The surface covered by the binder combined helix, strand and loop residues of a periplasmic protein from Campylobacterota, with aromatic side chains lying among charged and polar ones. The binder was a 93-residue minibinder that met this surface mainly through its second and third helices. All structures were computed, and the effect of each change on binding was estimated from those models rather than measured.

Target sequence: MRVLILLFTLLSFLSSENYTFLVQPYSKEVELEAKIIAEIATASLHGKIKLFIPHMSEMEEKVYSKYFTLSSKCETSNFVFVNKAVEKESLCDNTNRLFFTNNYRKLLSDEKYFGALFWNKSRPNIVFIQKRLEIKAIELPKTFDQFVENF

Starting binder sequence: SKKLLKFLEKALRRLRKAYRKAKKAGTLQDGLDLVFLTFADLRDEAKSAAQRKVAKEFFIAFARKLRRYAATGDDSDGDVLAAYRKLRREALA

Computed backbone of the complex, before any changes:
Amino acid sequence: MRVLILLFTLLSFLSSENYTFLVQPYSKEVELEAKIIAEIATASLHGKIKLFIPHMSEMEEKVYSKYFTLSSKCETSNFVFVNKAVEKESLCDNTNRLFFTNNYRKLLSDEKYFGALFWNKSRPNIVFIQKRLEIKAIELPKTFDQFVENF
Amino acid sequence: SKKLLKFLEKALRRLRKAYRKAKKAGTLQDGLDLVFLTFADLRDEAKSAAQRKVAKEFFIAFARKLRRYAATGDDSDGDVLAAYRKLRREALA
């Protein structure tokens, strides 16, 4: 019967660890992404930005709330950021909102994404698709011209 | 210009190397990733709008070539050679 008691104490320890120490420290890479995405969203929209992040992590909430009013629902947002960790998602339509991602595969395969940020050799890179900017009537400042592609 | 010609030759060399690796990738998407990331490197290295155009035009040509290769086995260089001739003419003007 002492083996059963040891098993229960081990399970309690694992549960306690999950409660207290799953919160990860803020990531500098996530902070830089949020700043860049905030600049892009500000350049892409007029008025107040309501950001939806599907499957938002606690770290994303902490970081992105510094730059955005967060929406709890896709339908009440005007800007959607889909993290590369999100493999498949069912989202609201893109008629009245903009879709952005940090997964360049989504950018290349899915027309709803007007742009992406991605990391290459530890450097942030931005790509916007010209036709998708035109469909959404997005007029970016000239400082973004170097990131616009027509492929 | 001389700088644009040097960049053109660099871009062609780098994307040809990426394309050869991309043909051996396990999926078409993995192959396209290699070509795309090489384009991203070249765009990041570019110093002018003309150099960015070179990187873009070659990316389009090599991506089209890879898709054709994956679909049909056709490894012809026509799209790449057309892009090269056009870009070289522009660089010499």
């Amino acid at each position: 019967m002492r083996v059963l008691i040891l098993l229960f104490t081990l399970l309690s320890f694992l549960s306690s660890e999950n409660y207290t120490f799953l919160v990860q420290p803020y990531s500098k890479e996530v902070e830089l992404e949020a700043k860049i995405i905030a600049e892009i969203a500000t350049a892409s929209l007029h008025g107040k930005i309501k950001l939806f992040i599907p499957h938002m992590s606690e770290m994303e909430e902490k970081v992105y709330s510094k730059y955005f009013t967060l929406s709890s629902k896709c339908e009440t947002s005007n800007f959607v950021f889909v993290n590369k960790a999100v493999e498949k998602e069912s989202l609201c339509d893109n008629t009245n909102r903009l879709f952005f991602t940090n997964n360049y595969r989504k950018l290349l395969s899915d027309e709803k994404y007007f742009g992406a940020l991605f990391w290459n050799k530890s450097r942030p890179n931005i790509v916007f698709i010209q036709k998708r900017l035109e469909i959404k009537a997005i007029e970016l400042p000239k400082t973004f011209d170097q990131f616009v592609e027509n492929f | 210009s001389k700088k644009l010609l040097k960049f053109l030759e660099k871009a062609l060399r780098r994307l040809r190397k990426a394309y050869r690796k991309a043909k051996k990738a396990g999926t078409l998407q993995d192959g396209l990733d290699l070509v795309f990331l090489t384009f991203a490197d070249l765009r990041d290295e570019a110093k002018s709008a003309a150099q960015r155009k070179v990187a873009k035009e070659f990316f389009i040509a090599f991506a089209r070539k890879l898709r054709r290769y994956a679909a049909t086995g056709d490894d012809s260089d026509g799209d790449v050679l057309a892009a090269y001739r056009k870009l070289r003419r522009e660089a010499l003007a």

Each variant was made from, and compared with, the current lead, which at first was the starting design.

Q29D, in the second helix, made no appreciable difference to the prediction. The glutamine had rested against R105 of the target, whereas the shorter aspartate only grazed it. The binder's D30 and D33 already formed salt bridges with that arginine, so another negative charge may have had little to add. Q29 was retained.

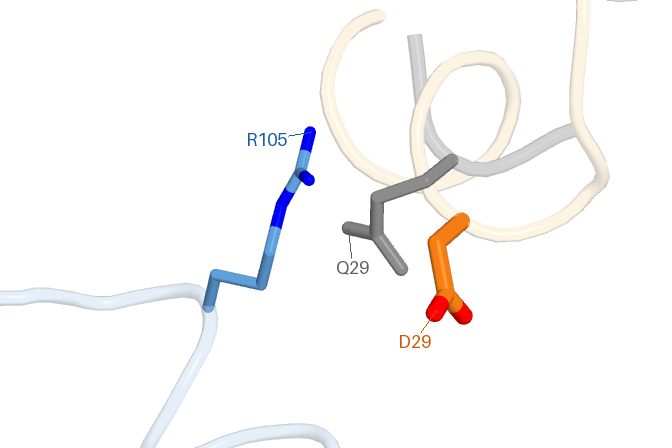
Q29D beside target R105, with the old side chain in gray, the new one in orange and the target residue in blue. The close-ups each come from a single predicted structure, whose polar contacts are dashed; some don't hold up in repeat predictions, and the text doesn't count them.

F36R, further along the same helix, was strongly disfavored by the calculation. The phenylalanine had nestled among target residues Y104, L108, F118 and F151, and the arginine variant could not be placed on the target with confidence. This hydrophobic patch probably offered a charged group nothing to compensate for the water it would have to shed.

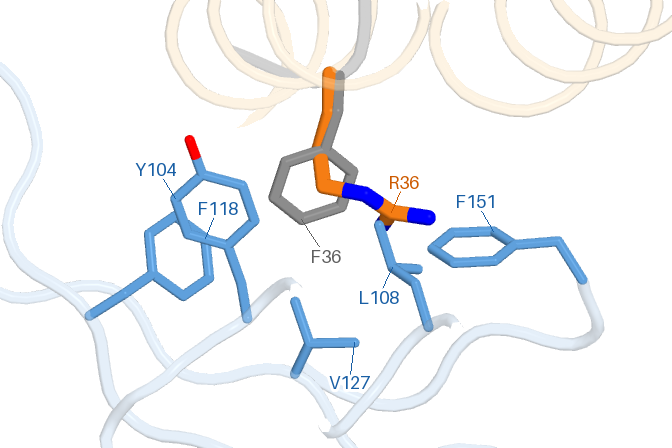
F36R, overlaid on the earlier design's pose, among target Y104, L108, F118, V127 and F151.

F39R also came out far behind in the prediction. A helical turn beyond position 36, the binder's F39 had lain against E149 and F151 in a target loop. Arginine could in principle pair with the glutamate, but no reliable arrangement of the complex emerged, suggesting that the ring's packing was worth more than a possible salt bridge.

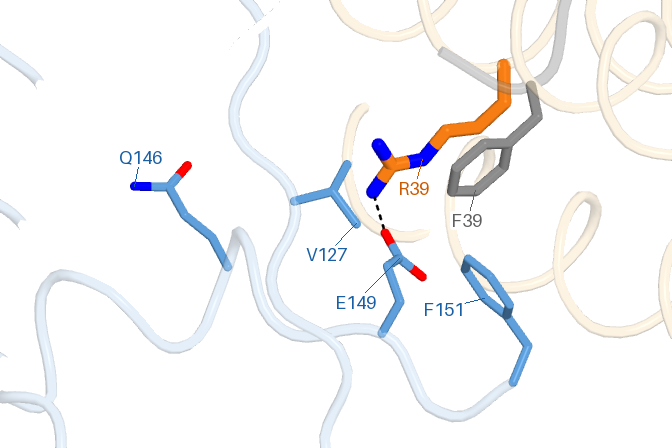
F39R with target V127, Q146, E149 and F151.

In the third helix, R52F was heavily disfavored. The arginine had leaned on Q146 of the target, and with phenylalanine the binder's position became uncertain. An aromatic ring may have been a poor match for that polar neighbor, although so modest a contact did not explain the size of the effect.

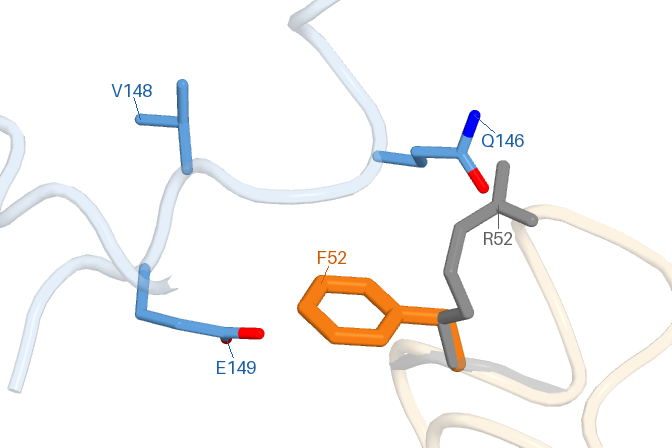
R52F, superimposed on the earlier design's pose, near target Q146, V148 and E149.

The F36V variant came out behind the current lead. Valine preserved the nonpolar character of the position, but the model gave no dependable picture of its contacts. Its short, branched side chain presumably could not span the target patch from Y104 to F151 as the ring had done.

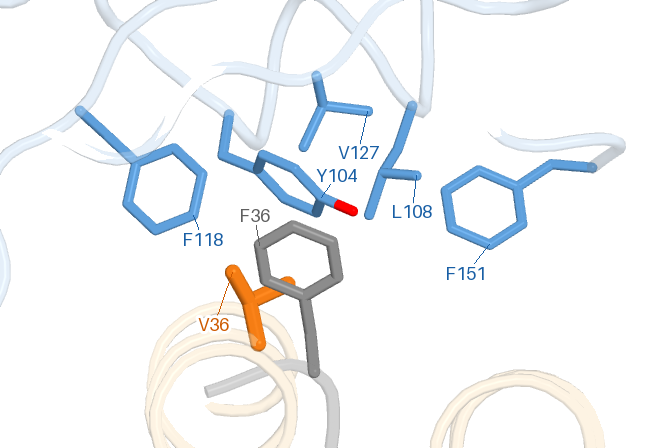
F36V facing target Y104, L108, F118, V127 and F151.

The calculation disfavored R43H, in the second helix. The arginine had donated a hydrogen bond to the backbone of target I126 while forming a salt bridge with target E149. Histidine is shorter and mostly uncharged at neutral pH, so it was unlikely to do both, and the variant settled into no clear binding mode. The starting design remained the current lead.

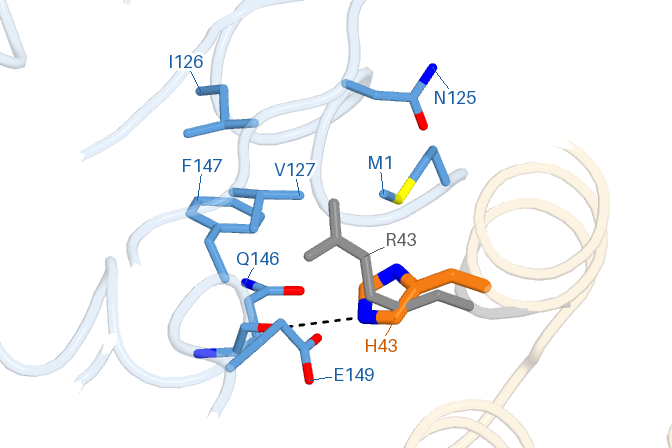
R43H and nearby target residues, including N125, I126, V127 and E149.

A40I, also in the second helix, came out far ahead in the prediction. Alanine had touched F118 of the target, and isoleucine kept that contact while extending to N125. The larger hydrophobic side chain probably filled space left open over the target's strands.

Elsewhere, the binder's R14 no longer lay near the like charge of target K121, which may have helped. The salt bridge from binder D44 to target R123 and the contact between binder R52 and target Q146 were also lost, so neither appeared essential in this setting. The A40I variant became the current lead.

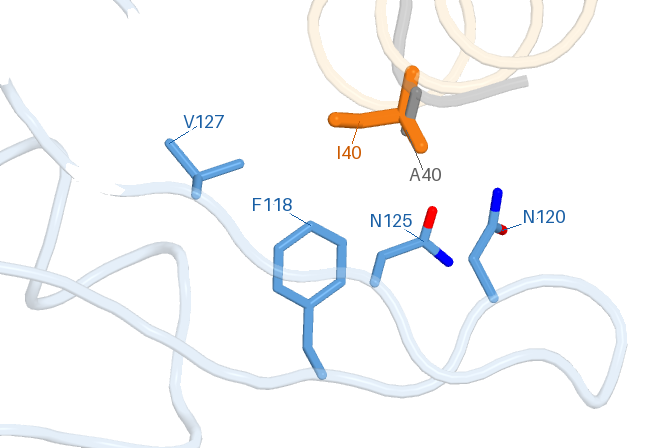
A40I against target F118, N120, N125 and V127.

On this background, R43S was strongly disfavored by the calculation. Serine is too short to be expected to replace arginine's links to the target's I126 backbone and E149 side chain, and the modelled complex was unreliable. Together with the histidine result, this suggested that polarity alone was insufficient and that the position needed reach, positive charge or both.

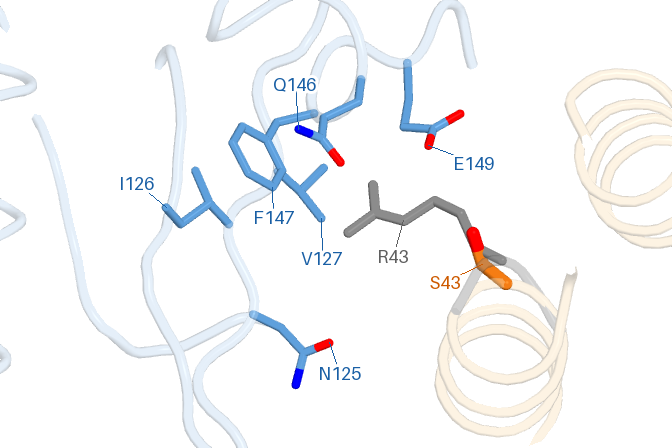
R43S with target N125, I126, V127, Q146, F147 and E149.

With F36M, the design fell far behind in the prediction. In the current lead, the phenylalanine sat against target Y104, L108 and F118, whereas no trustworthy placement was found for the methionine variant. Methionine is hydrophobic and fairly large, so the missing feature was plausibly the flat, rigid face of the ring.

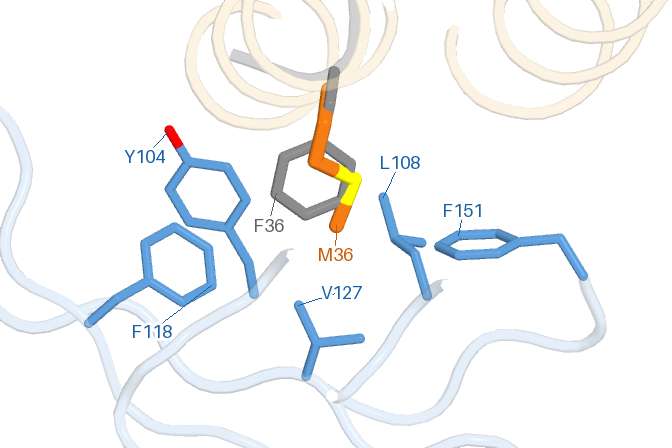
F36M among target Y104, L108, F118, V127 and F151.

I40T was disfavored by a wide margin. Isoleucine had been in contact with target F118 and N125, and threonine left the geometry of the complex in doubt. Both residues branch at the beta carbon, but threonine is smaller and carries a hydroxyl. Like the comparison with alanine, this pointed to nonpolar bulk as the useful property.

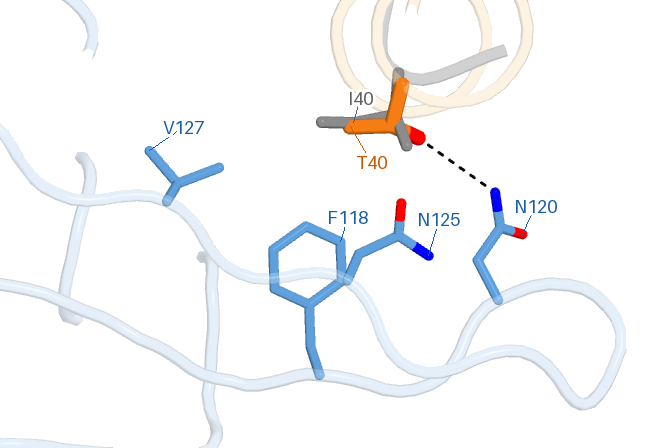
I40T beside target F118, N120, N125 and V127.

F36V, now made in the presence of I40, came out far behind the current lead. The ring that had met target Y104, L108 and F118 was removed, and again the binder could not be confidently positioned. The added bulk at position 40 apparently did not compensate for a smaller side chain one turn away.

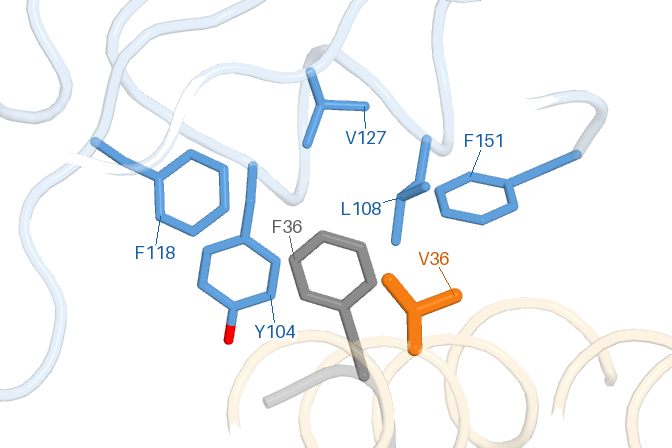
F36V in the I40 background, with target Y104, L108, F118, V127 and F151.

The calculation likewise weighed heavily against F36S. Serine offered the same hydrophobic patch only a small polar group, and no convincing complex was obtained. Charged, branched, flexible and small polar replacements had thus all trailed phenylalanine, consistent with a need for a broad aromatic surface.

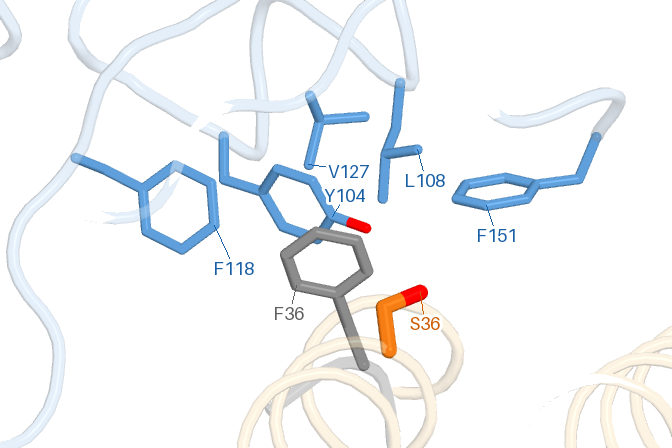
F36S opposite target Y104, L108, F118, V127 and F151.

D44N, in the second helix, was favored by the calculation. In the current lead, the aspartate only brushed target R123 and N125, whereas asparagine lay against R123 and formed a hydrogen bond with N125. Because the salt bridge to R123 had already disappeared with A40I, giving up the charge probably cost little, and the amide could donate hydrogen bonds as well as accept them. A40I/D44N became the current lead.

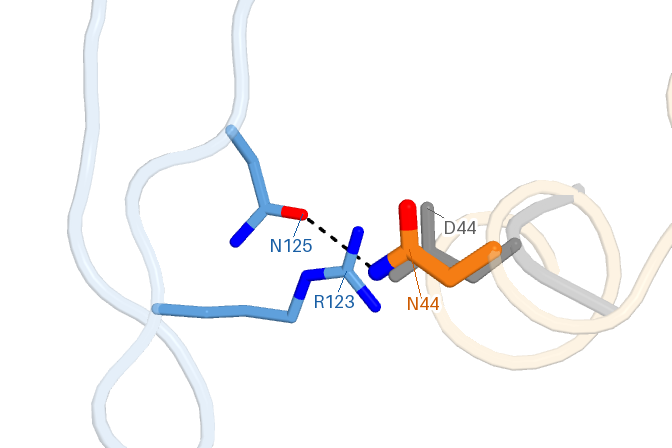
D44N with target R123 and N125.

K56R, in the third helix, came out ahead in the prediction. Lysine had contacted target N150 and formed a hydrogen bond with it. Arginine lost that bond but stayed against N150, adding a salt bridge to E149 and packing with F151. Its longer side chain and flat guanidinium group seemed to engage more of this target loop. The change was carried forward, making A40I/D44N/K56R the current lead.

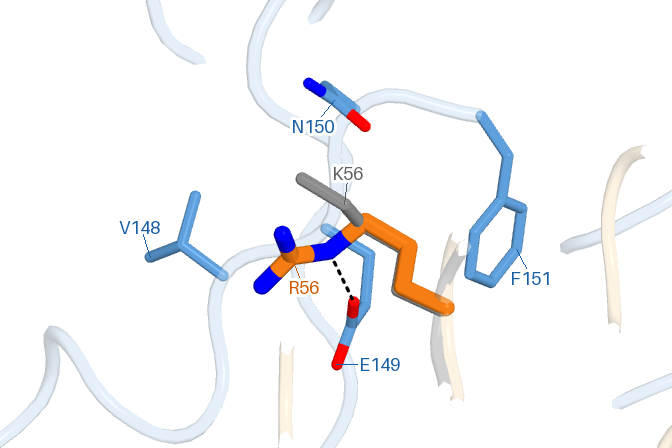
K56R alongside target V148, E149, N150 and F151.

The prediction put F39Y behind the current lead. Phenylalanine had touched both E149 and F151 of the target. Tyrosine remained against E149 and gained a hydrogen bond to it, but no longer met F151. The new polar interaction apparently did not repay the lost aromatic contact, in keeping with the result for arginine at this position, and F39 was kept.

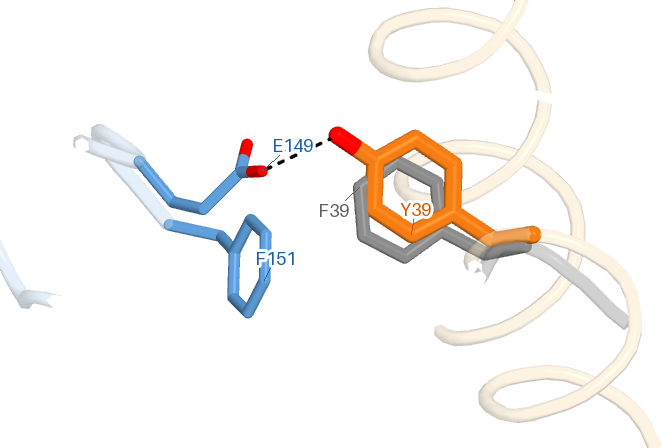
F39Y next to target E149 and F151.

S1N was neither favored nor disfavored. The residue lay in a loop at the binder's amino terminus, where neither serine nor asparagine made any persistent contact with the target. The change was not adopted.

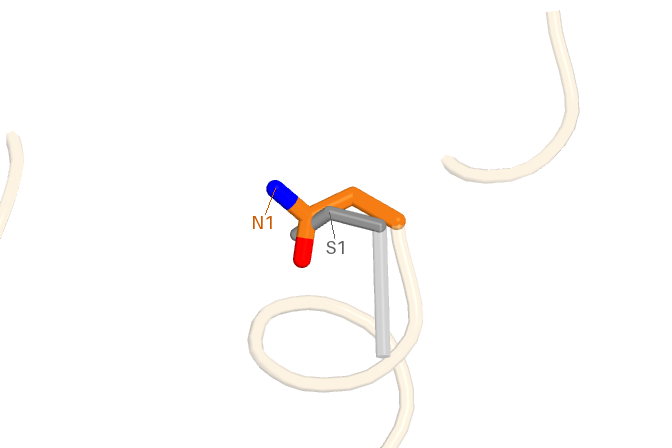
S1N, with no target residue near enough to be drawn.

R56M came out about level with the current lead. Methionine could not form the salt bridge to target E149, but it lay along E149, N150 and F151. Since arginine had outperformed the equally charged lysine and was matched by a neutral residue, coverage of the loop probably mattered more here than charge. R56 stayed in place.

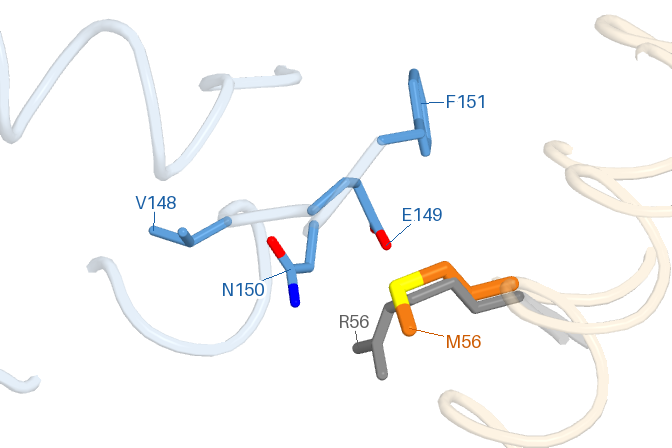
R56M alongside target V148, E149, N150 and F151.

The best design overall was A40I/D44N/K56R, which came out far ahead of the starting design and had a confidently predicted interface.

Final binder sequence: SKKLLKFLEKALRRLRKAYRKAKKAGTLQDGLDLVFLTFIDLRNEAKSAAQRKVAREFFIAFARKLRRYAATGDDSDGDVLAAYRKLRREALA

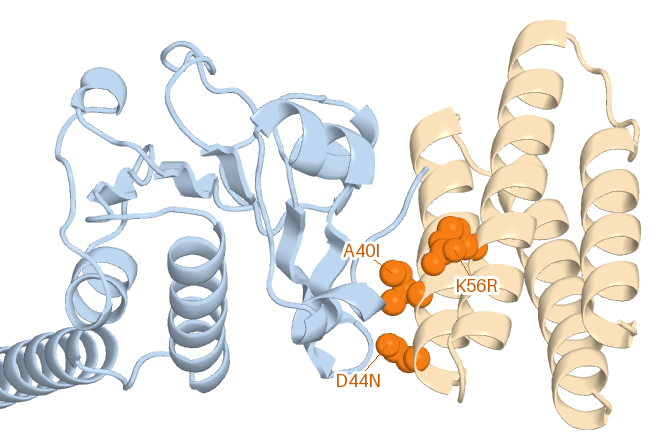
The whole final complex, with the target in pale blue, the binder in pale orange and the side chains changed by A40I/D44N/K56R as orange spheres.

Taken together, the predictions favored a binder that presented a hydrophobic core on its second helix. This meant phenylalanine at position 36 against target Y104, L108 and F118, phenylalanine at 39 against E149 and F151, and a bulky nonpolar residue such as isoleucine at 40 over F118 and N125. Around that core, they favored arginine at 43 to reach the target's I126 backbone and E149, a neutral amide at 44 to bond with N125, and a long side chain at 56, either arginine or methionine, to cover the loop from E149 to F151.

Other contacts in the final model went untested, including salt bridges from binder D30 and D33 to target R105 and from binder D41 to target K121, and the packing of binder F59 and I60 against target F151. The changes to avoid, according to the calculations, were replacing the ring at 36, introducing a charge or hydroxyl at 39, placing a small or polar residue at 40, shortening the side chain at 43 and, at least in the starting design, putting phenylalanine at 52.